# A nanobody against a thioesterase domain-containing protein, mutant by mutant

The target is a thioesterase domain-containing protein from Alphaproteobacteria, possibly one domain of a longer chain.

Target sequence: MTELSVTHPVVTRVAPAELGGPGAPLAEHCSAVAIAALREAVGAGFRMTSLALDVASHPLEDADVELTARIDKRARSIVFASVEARSGMRMVFSAQGLFSAASS

Starting nanobody, numbered sequentially along the chain: QVQLVESGGGLVQAGGSLRLSCVVSGSLFSNAYHGWYRQAPGKQRELVAAIYNPRLIDYVDSVKGRFTISKDNAKKTVYLQMNSLKPEDTADYFCNLFSWVGGNIDVWGQGTQVTVSS

The two are predicted to dock like this:
Amino acid sequence: MTELSVTHPVVTRVAPAELGGPGAPLAEHCSAVAIAALREAVGAGFRMTSLALDVASHPLEDADVELTARIDKRARSIVFASVEARSGMRMVFSAQGLFSAASS
Amino acid sequence: QVQLVESGGGLVQAGGSLRLSCVVSGSLFSNAYHGWYRQAPGKQRELVAAIYNPRLIDYVDSVKGRFTISKDNAKKTVYLQMNSLKPEDTADYFCNLFSWVGGNIDVWGQGTQVTVSS
Repeated sequence: MTELSVTHPVVTRVAPAELGGPGAPLAEHCSAVAIAALREAVGAGFRMTSLALDVASHPLEDADVELTARIDKRARSIVFASVEARSGMRMVFSAQGLFSAASS
Repeated sequence: QVQLVESGGGLVQAGGSLRLSCVVSGSLFSNAYHGWYRQAPGKQRELVAAIYNPRLIDYVDSVKGRFTISKDNAKKTVYLQMNSLKPEDTADYFCNLFSWVGGNIDVWGQGTQVTVSS
């Protein structure tokens, strides 16, 4: 069985304060949360080599934010992963991380 | 629309060489993961080689030192040079492209058969 796309998303929740609330989400907070979620989904043995992050400008609501992290493509030593953070239907941030195997 | 067309397969004696080509149509070539996979009868498709950029190249252990993946951006073509072929390399070989652009595009070619006779 190849592991191509046969993985379930990892869903977690964070409080608005972890994203820099109240007010609009802060990129430095969202990046730390995104990196942690991506690393959890990818698993041990990989080093992140790039990160792309988009953060919403709307104020955070007073409710937990749901993070959904997924593996978009997994090769032997190269992994593409993404995470979306949503408050209800509103996107709070999204990120894409490229990972490579840590030191062959 | 992204399409992948493989060519270069065929029948070859053990110890011989073949070069597979995968021509990519469309605009996604430069910022994409390119992989060669193979599937022998009754087996699961397995990664053979992959390239994202010159510093991110991967090979399955059984082909290291014998196979080389490369790409030509101008021709929008990904190559798999297969040297010192063995009967166990016999399989259908498939080109794959993955890109985040356009909503996680993951496209496969139709395949090209490689048969290595002893």

Every structure and every effect on binding described here is computed from predicted structures; none of it has been measured.

## Mutant 1: N96W/D106E

We begin with two substitutions in CDR3, N96W and D106E. Carrying N96W/D106E, the binder is predicted to bind far worse than the reference, which here is the starting design, so the reference stays.

In the reference, both side chains meet the same target residue, Lys73. The binder's Asn96 hydrogen-bonds to it, while Asp106 packs against it and forms a salt bridge. For the mutant, the modelling settles on no reliable placement, so we have no new contacts to read. Tryptophan is much larger than asparagine and loses its amide, which may disturb this polar spot. Glutamate at least keeps the negative charge. With both changes made together, though, we cannot say which one does the harm.

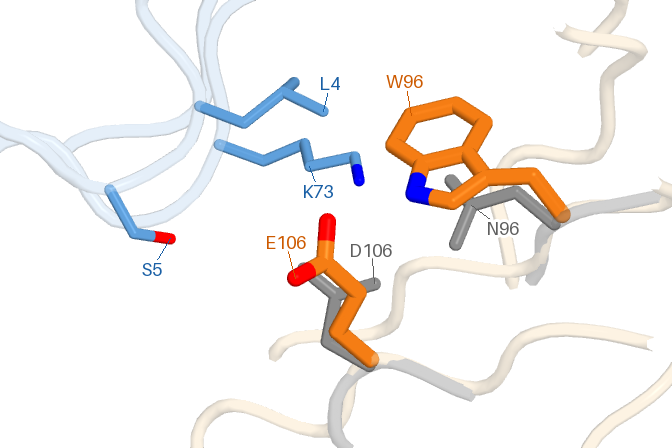
N96W and D106E in close-up, laid onto the earlier design's pose, with the old side chains gray, the new ones orange and the target's Leu4, Ser5 and Lys73 blue. These views use one predicted model apiece and draw its polar contacts as dashes; the text follows the consensus of the predictions, so the two can differ.

## Mutant 2: Y52W

Next comes a single substitution in CDR2, Y52W. Under Y52W, the predicted affinity moves downward, and the reference is kept.

Tyr52 of the binder rests on the target's Phe80 and Leu98. Trp52 keeps Phe80, gives up Leu98 and reaches Ile78 instead. Nearby, the binder's Tyr33 also picks up Ile78 but loses its packing on Lys73. The surface here is hydrophobic and tryptophan is hydrophobic too, so greasiness alone does not explain the loss. The larger side chain may simply be too bulky for the space.

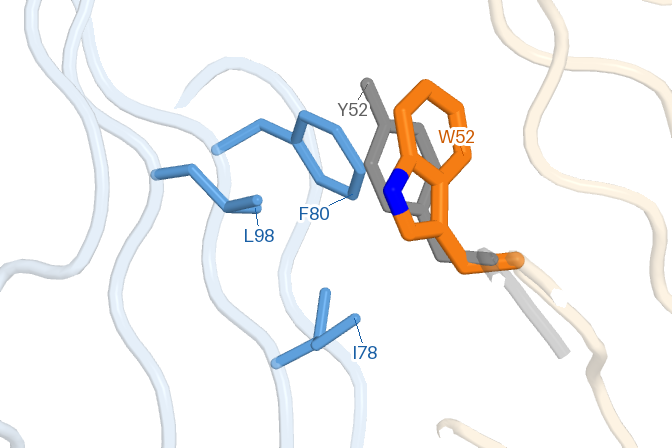
Y52W in close-up, with the target's Ile78, Phe80 and Leu98.

## Mutant 3: Y33W

We move to CDR1 for Y33W. It is a substitution whose predicted consequence is an improvement: binding is computed to be better, and the mutant becomes the new reference.

The binder's Tyr33 packs on the target's Lys73, Ala75 and Phe80. Trp33 keeps all three and adds Arg74 and Ile78. Elsewhere, Asp58 of the binder gains packing on Ala75, while Asn104 loses its hydrogen bond to Asp72. The likely reason for the gain is the larger aromatic surface, which covers more of the target. If so, it outweighs the lost hydrogen bond.

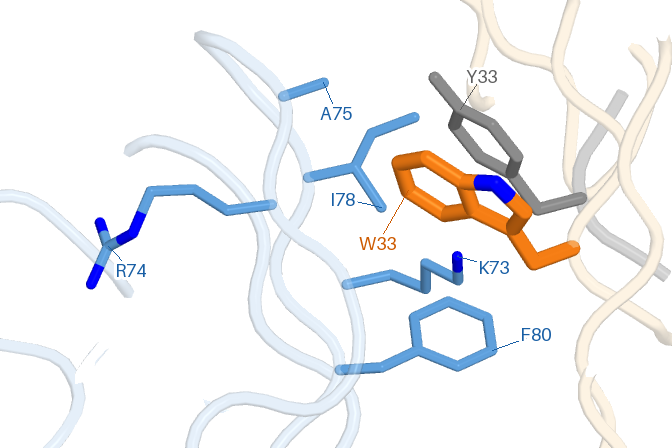
Y33W in close-up, with the target's Lys73, Arg74, Ala75, Ile78 and Phe80.

## Mutant 4: Y52K

With Trp33 in place, we return to CDR2 for Y52K. Carrying Y52K, the binder is expected to bind far worse than the reference, so the substitution is dropped.

The reference has Tyr52 against the target's Phe80 and Leu98, two hydrophobic side chains. No dependable pose emerges for the lysine mutant, so its contacts remain unknown. A plausible reading is that lysine puts a positive charge where the target offers mainly hydrophobic surface, and takes away the aromatic ring that was covering it.

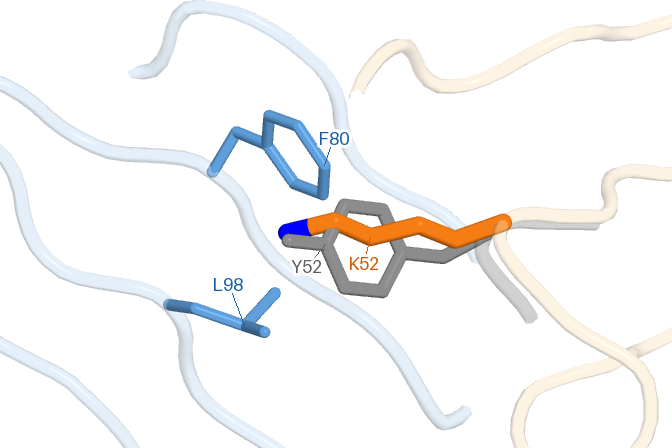
Y52K in close-up, laid onto the earlier design's pose, with the target's Phe80 and Leu98.

## Mutant 5: N96S

Here one CDR3 residue changes, through N96S. Under N96S, the modelled affinity falls a long way, and the reference does not change.

Asn96 of the binder hydrogen-bonds to the target's Lys73. Ser96 makes no lasting contact with the target at all, and the binder's Trp33 also loses its packing on Arg74. Serine is still polar, so polarity by itself does not seem to be enough. It is also shorter than asparagine and has no amide, and probably cannot replace the lost interaction with Lys73.

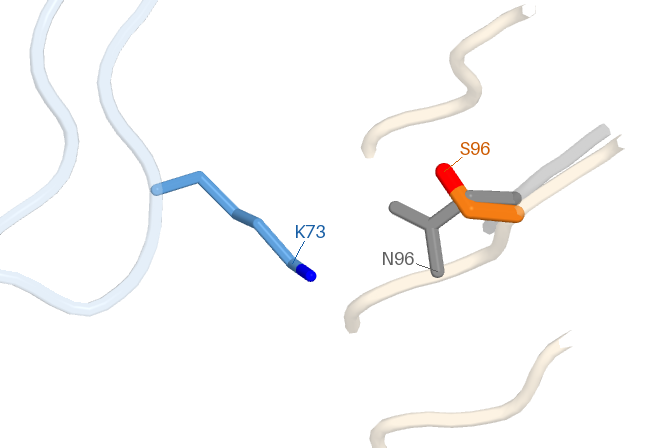
N96S in close-up, with the target's Lys73.

## Mutant 6: D106E

Now we take D106E by itself, near the end of CDR3. It is a conservative substitution, yet binding is predicted to worsen, and Asp106 stays in the reference.

Both Asp106 and Glu106 form a salt bridge with the target's Lys73, so the main interaction survives. The changes lie around it. The binder's Tyr37 gains a hydrogen bond to Lys73, Trp33 loses Arg74, and Leu56 exchanges Ile78 for Leu98. These mixed shifts do not clearly account for the result. Glutamate carries the same charge on a longer side chain, so the extra length may be what fits less well.

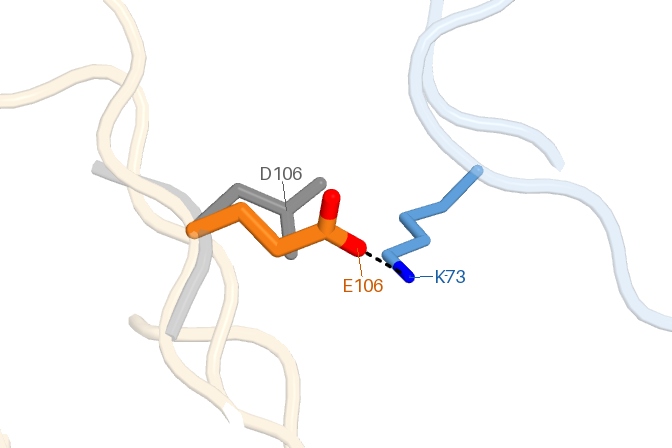
D106E in close-up, with the target's Lys73.

## Mutant 7: L56M/V101A

This mutant pairs L56M in CDR2 with V101A in CDR3. Carrying L56M/V101A, the binder is predicted to bind better than the reference, and both substitutions are carried forward.

Leu56 of the binder packs on the target's Ile78. Met56 keeps that contact and adds Leu98 and Ser100. Position 101 has no steady contact with the target, either as valine or as alanine. The visible gain is therefore at position 56, where a longer, flexible hydrophobic side chain seems to cover more surface. The pair was tested together, however, so a contribution from V101A cannot be excluded.

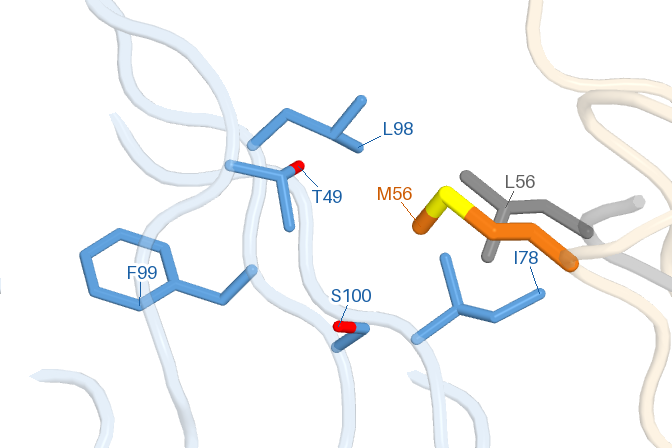
L56M in close-up, with the target's Thr49, Ile78, Leu98, Phe99 and Ser100.

## Mutant 8: W33Y/M56Q

Two contact residues change at once: W33Y in CDR1 and M56Q in CDR2. Under W33Y/M56Q, the computed affinity moves downward, and the reference keeps Trp33 and Met56.

Tyr33 retains the target's Lys73, Ala75 and Phe80 but loses Arg74 and Ile78. Gln56 retains Ile78 but loses Leu98 and Ser100. The binder's Asp58 also lets go of Ala75. There are gains, with Leu47 packing on Arg76 and Asn104 hydrogen-bonding to Asp72, but they do not appear to compensate. Less aromatic surface at one position and a more polar side chain at the other both fit the decline, and the pair does not tell us how to divide it.

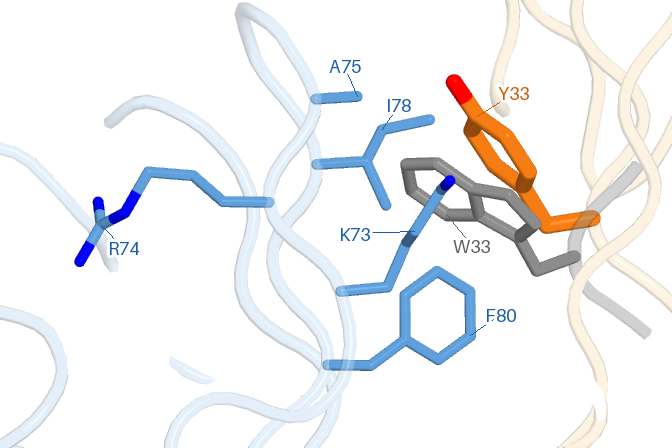
W33Y in close-up, with the target's Lys73, Arg74, Ala75, Ile78 and Phe80.

## Mutant 9: A50T/I57T

We stay in CDR2 and place threonine at two positions, A50T and I57T. It is a pair for which binding is predicted to worsen greatly, so neither substitution is kept.

In the reference, the binder's Ala50 lightly grazes the target's Ala75 and Ile78, and Ile57 does the same with Ser77 and Ile78. Thr50 keeps only a faint touch on Ile78, and Thr57 has no steady contact. The whole pose shifts as well: Trp33 loses Arg74, Met56 loses Ser100, and Asp58 loses Ala75. Small direct contacts thus accompany a large predicted effect. Added polarity beside hydrophobic surface may contribute, but the two substitutions are not separated.

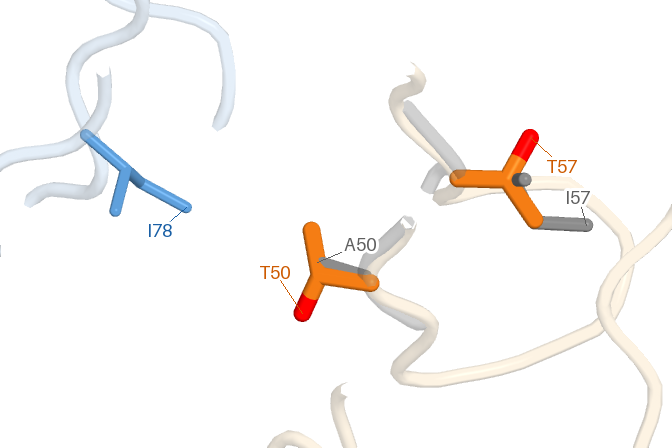
A50T and I57T in close-up, with the old binder laid onto the new pose and the target's Ile78 shown.

## Mutant 10: W100Y

In CDR3, we replace one aromatic residue with another, W100Y. Carrying W100Y, the binder is predicted to bind about as well as the reference, which stays in place.

Trp100 hydrogen-bonds to the target's Asp72 and packs on Phe80, Ala81, Gln96 and Gly97. Tyr100 keeps the bond to Asp72, packs on Asp72, Phe80, Ser82, Gln96 and Leu98, and adds a hydrogen bond to the backbone of Ala81. Asp58 of the binder gains Ile78, whereas Met56 loses Leu98. Both side chains are aromatic and can also hydrogen-bond, which probably explains why the exchange is so nearly even.

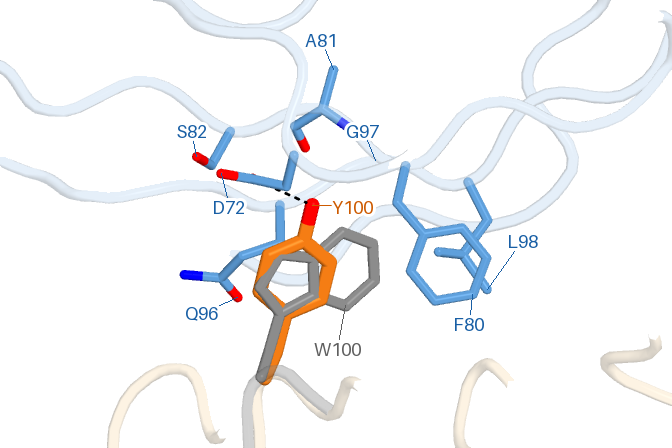
W100Y in close-up, with the target's Asp72, Phe80, Ala81, Ser82, Gln96, Gly97 and Leu98.

## Mutant 11: D58Y/F98I

This mutant joins D58Y in CDR2 to F98I in CDR3. Under D58Y/F98I, the predicted affinity drops severely, and the reference is retained.

Asp58 of the binder packs on the target's Ala75, Arg76 and Ser77. Its side chain hydrogen-bonds to Ser77 and to the backbone of both Arg76 and Ser77. Phe98 packs on Asp72, Lys73 and Phe80. The mutant's pose is too uncertain to show what replaces any of this. Tyrosine removes a negative charge beside Arg76, and isoleucine removes an aromatic ring. Either loss could matter, and the pair leaves their shares unknown.

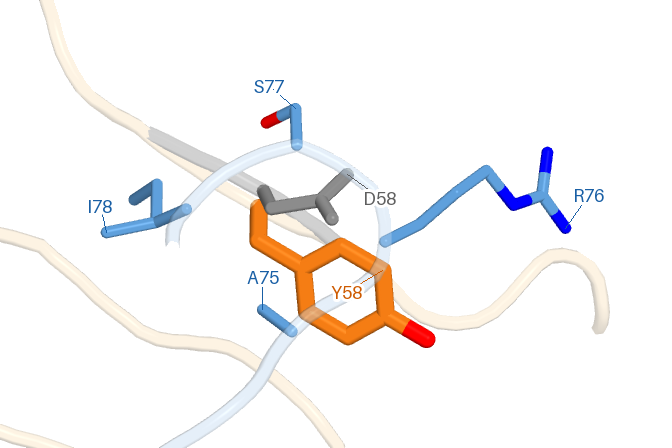
D58Y in close-up, laid onto the earlier design's pose, with the target's Ala75, Arg76, Ser77 and Ile78.

## Mutant 12: Y52G

Position 52 in CDR2 now loses its side chain through Y52G. It is a substitution with a large predicted cost: binding becomes far worse, and Tyr52 remains.

The reference tyrosine packs on the target's Phe80 and Leu98. Glycine has no side chain to put there, and the model offers no trustworthy pose for the mutant. The simplest inference is that this hydrophobic patch needs to be covered, and glycine leaves it open.

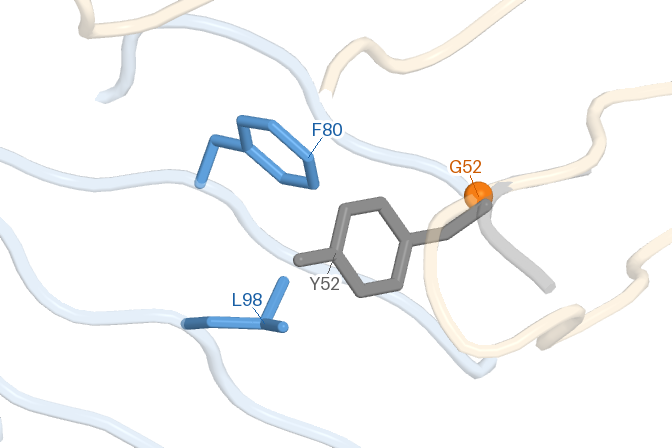
Y52G in close-up, laid onto the earlier design's pose, with the target's Phe80 and Leu98.

## Mutant 13: Y52E/W100N

Here CDR2 receives Y52E and CDR3 receives W100N. Carrying Y52E/W100N, the binder is predicted to bind far worse than the reference, so both are set aside.

Tyr52 sits on the target's Phe80 and Leu98. Trp100 hydrogen-bonds to Asp72 and packs on Phe80, Ala81, Gln96 and Gly97. No clear pose is predicted once both are replaced. Together the substitutions remove two aromatic side chains and bring a negative charge to a hydrophobic patch, which plausibly weakens the interface. How much each contributes stays open.

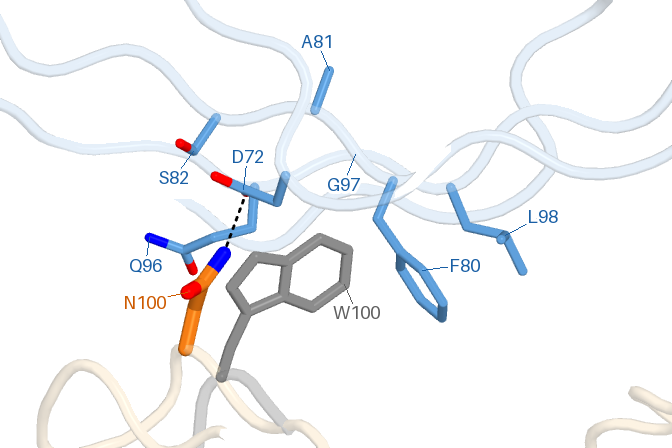
W100N in close-up, with the target's Asp72, Phe80, Ala81, Ser82, Gln96, Gly97 and Leu98.

## Mutant 14: M56V/F98L

We trim two hydrophobic side chains, with M56V in CDR2 and F98L in CDR3. Under M56V/F98L, the modelled affinity moves sharply downward, and the reference holds its place.

Val56 keeps the target's Ile78 but loses Leu98 and Ser100. Leu98 of the binder keeps Asp72 and Lys73 but loses Phe80. The binder's Trp33 also loses Arg74 and Ala75, while Asp58 gains Ile78. Both replacements are hydrophobic, so the loss of size, and of the aromatic ring at position 98, is the likelier problem. The two effects cannot be told apart.

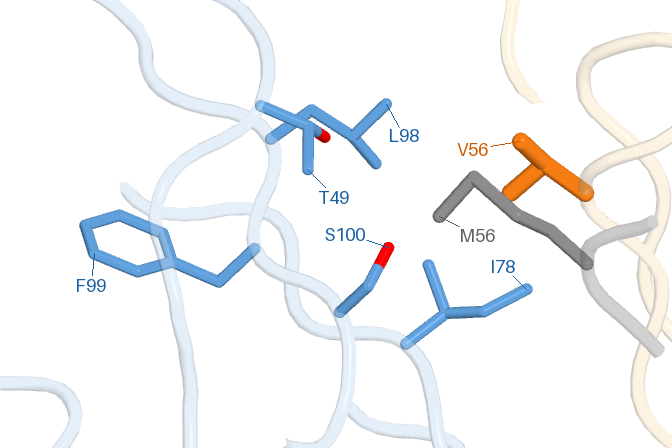
M56V in close-up, with the target's Thr49, Ile78, Leu98, Phe99 and Ser100.

## Mutant 15: M56Y

Position 56 in CDR2 now takes an aromatic residue, M56Y. It is a substitution for which predicted binding worsens, so methionine stays.

Tyr56 keeps the target's Ile78 and Ser100 but loses Leu98. Around it, the binder's Trp33 loses Arg74 and Ile78, and Asp58 loses its hydrogen bond to the backbone of Arg76. Tyr52 gains Ile78, which does not seem to make up the difference. A bulky, rigid ring may suit this spot less well than the flexible methionine.

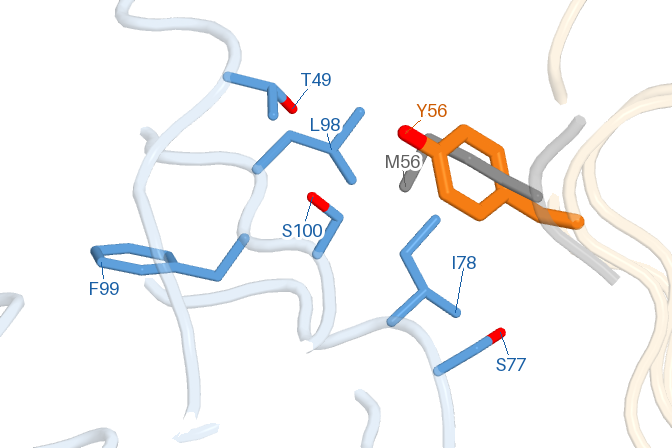
M56Y in close-up, with the target's Thr49, Ser77, Ile78, Leu98, Phe99 and Ser100.

## Mutant 16: Y52D/F98W

This mutant combines Y52D in CDR2 with F98W in CDR3. Carrying Y52D/F98W, the binder is expected to bind far worse than the reference, and neither substitution is adopted.

Asp52 still packs on the target's Phe80 but loses Leu98. Trp98 packs on the same three target residues as Phe98 did: Asp72, Lys73 and Phe80. Elsewhere, the binder's Trp33 loses Arg74 and Ile78, and Met56 loses Ser100. A charged aspartate beside hydrophobic residues is a reasonable suspect. The larger ring at 98 is not cleared by its unchanged contacts, because it was never tested apart from Y52D here.

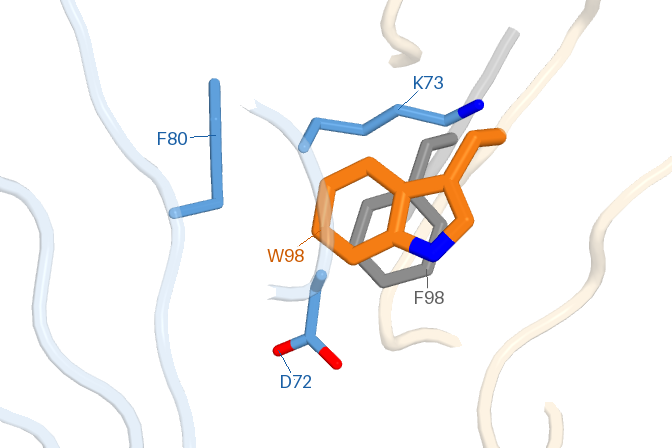
F98W in close-up, with the target's Asp72, Lys73 and Phe80.

## Mutant 17: Y52V

We come to Y52V, again in CDR2. Under Y52V, the predicted affinity moves upward, and the mutant becomes the reference.

Val52 keeps the target's Phe80, gives up Leu98 and gains Ile78. The binder's Asn31, in CDR1, now packs on Leu98, so that target residue stays covered. Valine is smaller than tyrosine but fully hydrophobic, and a compact, greasy side chain seems to suit this patch.

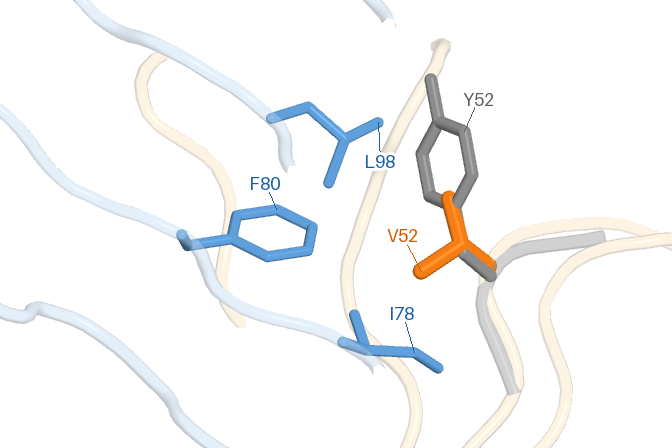
Y52V in close-up, with the target's Ile78, Phe80 and Leu98.

## The final design

The last reference is also the best design overall. It carries Y33W, Y52V, L56M and V101A, and is predicted to bind far better than the starting nanobody.

Final nanobody sequence: QVQLVESGGGLVQAGGSLRLSCVVSGSLFSNAWHGWYRQAPGKQRELVAAIVNPRMIDYVDSVKGRFTISKDNAKKTVYLQMNSLKPEDTADYFCNLFSWAGGNIDVWGQGTQVTVSS

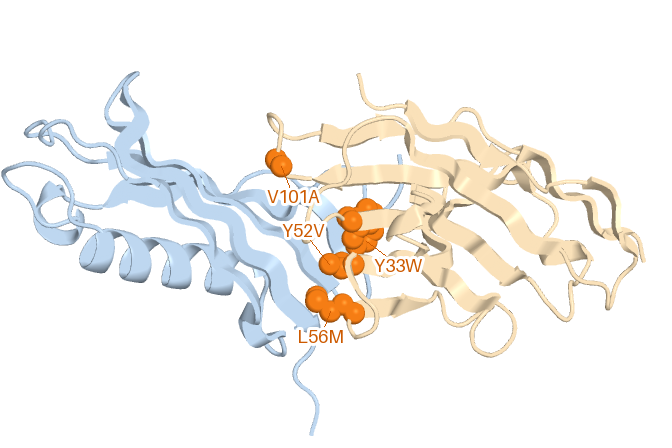
The whole final complex, with the target pale blue, the binder pale orange and the side chains that differ from the start as orange spheres.

## What this target wants from a binder

The predictions favor a hydrophobic center with polar anchors around it. At the center lie the target's Ala75, Ile78, Phe80 and Leu98. Position 33 favors a large aromatic, with tryptophan ahead of tyrosine. Position 52 favors a compact hydrophobic: valine does best, tryptophan does worse than tyrosine, and glycine and lysine cost a great deal. Both acidic residues fail there too, though only in paired mutants. Position 56 appears to favor methionine. Tyrosine is worse on its own, while the evidence on leucine, glutamine and valine comes from pairs.

The anchors center on the target's Lys73, Asp72 and Arg76. For Lys73, the predictions favor asparagine at 96 and aspartate at 106, where even glutamate is a step down. Position 100 wants an aromatic that can also hydrogen-bond to Asp72, and tryptophan and tyrosine serve about equally. Aspartate at 58 suits Arg76 and Ser77, and phenylalanine at 98 looks valuable, but both were changed only alongside other residues, so those lessons are tentative.

What to avoid, then, is charge or an empty space at position 52, a shorter side chain at 96, and, more cautiously, threonine at 50 and 57 together.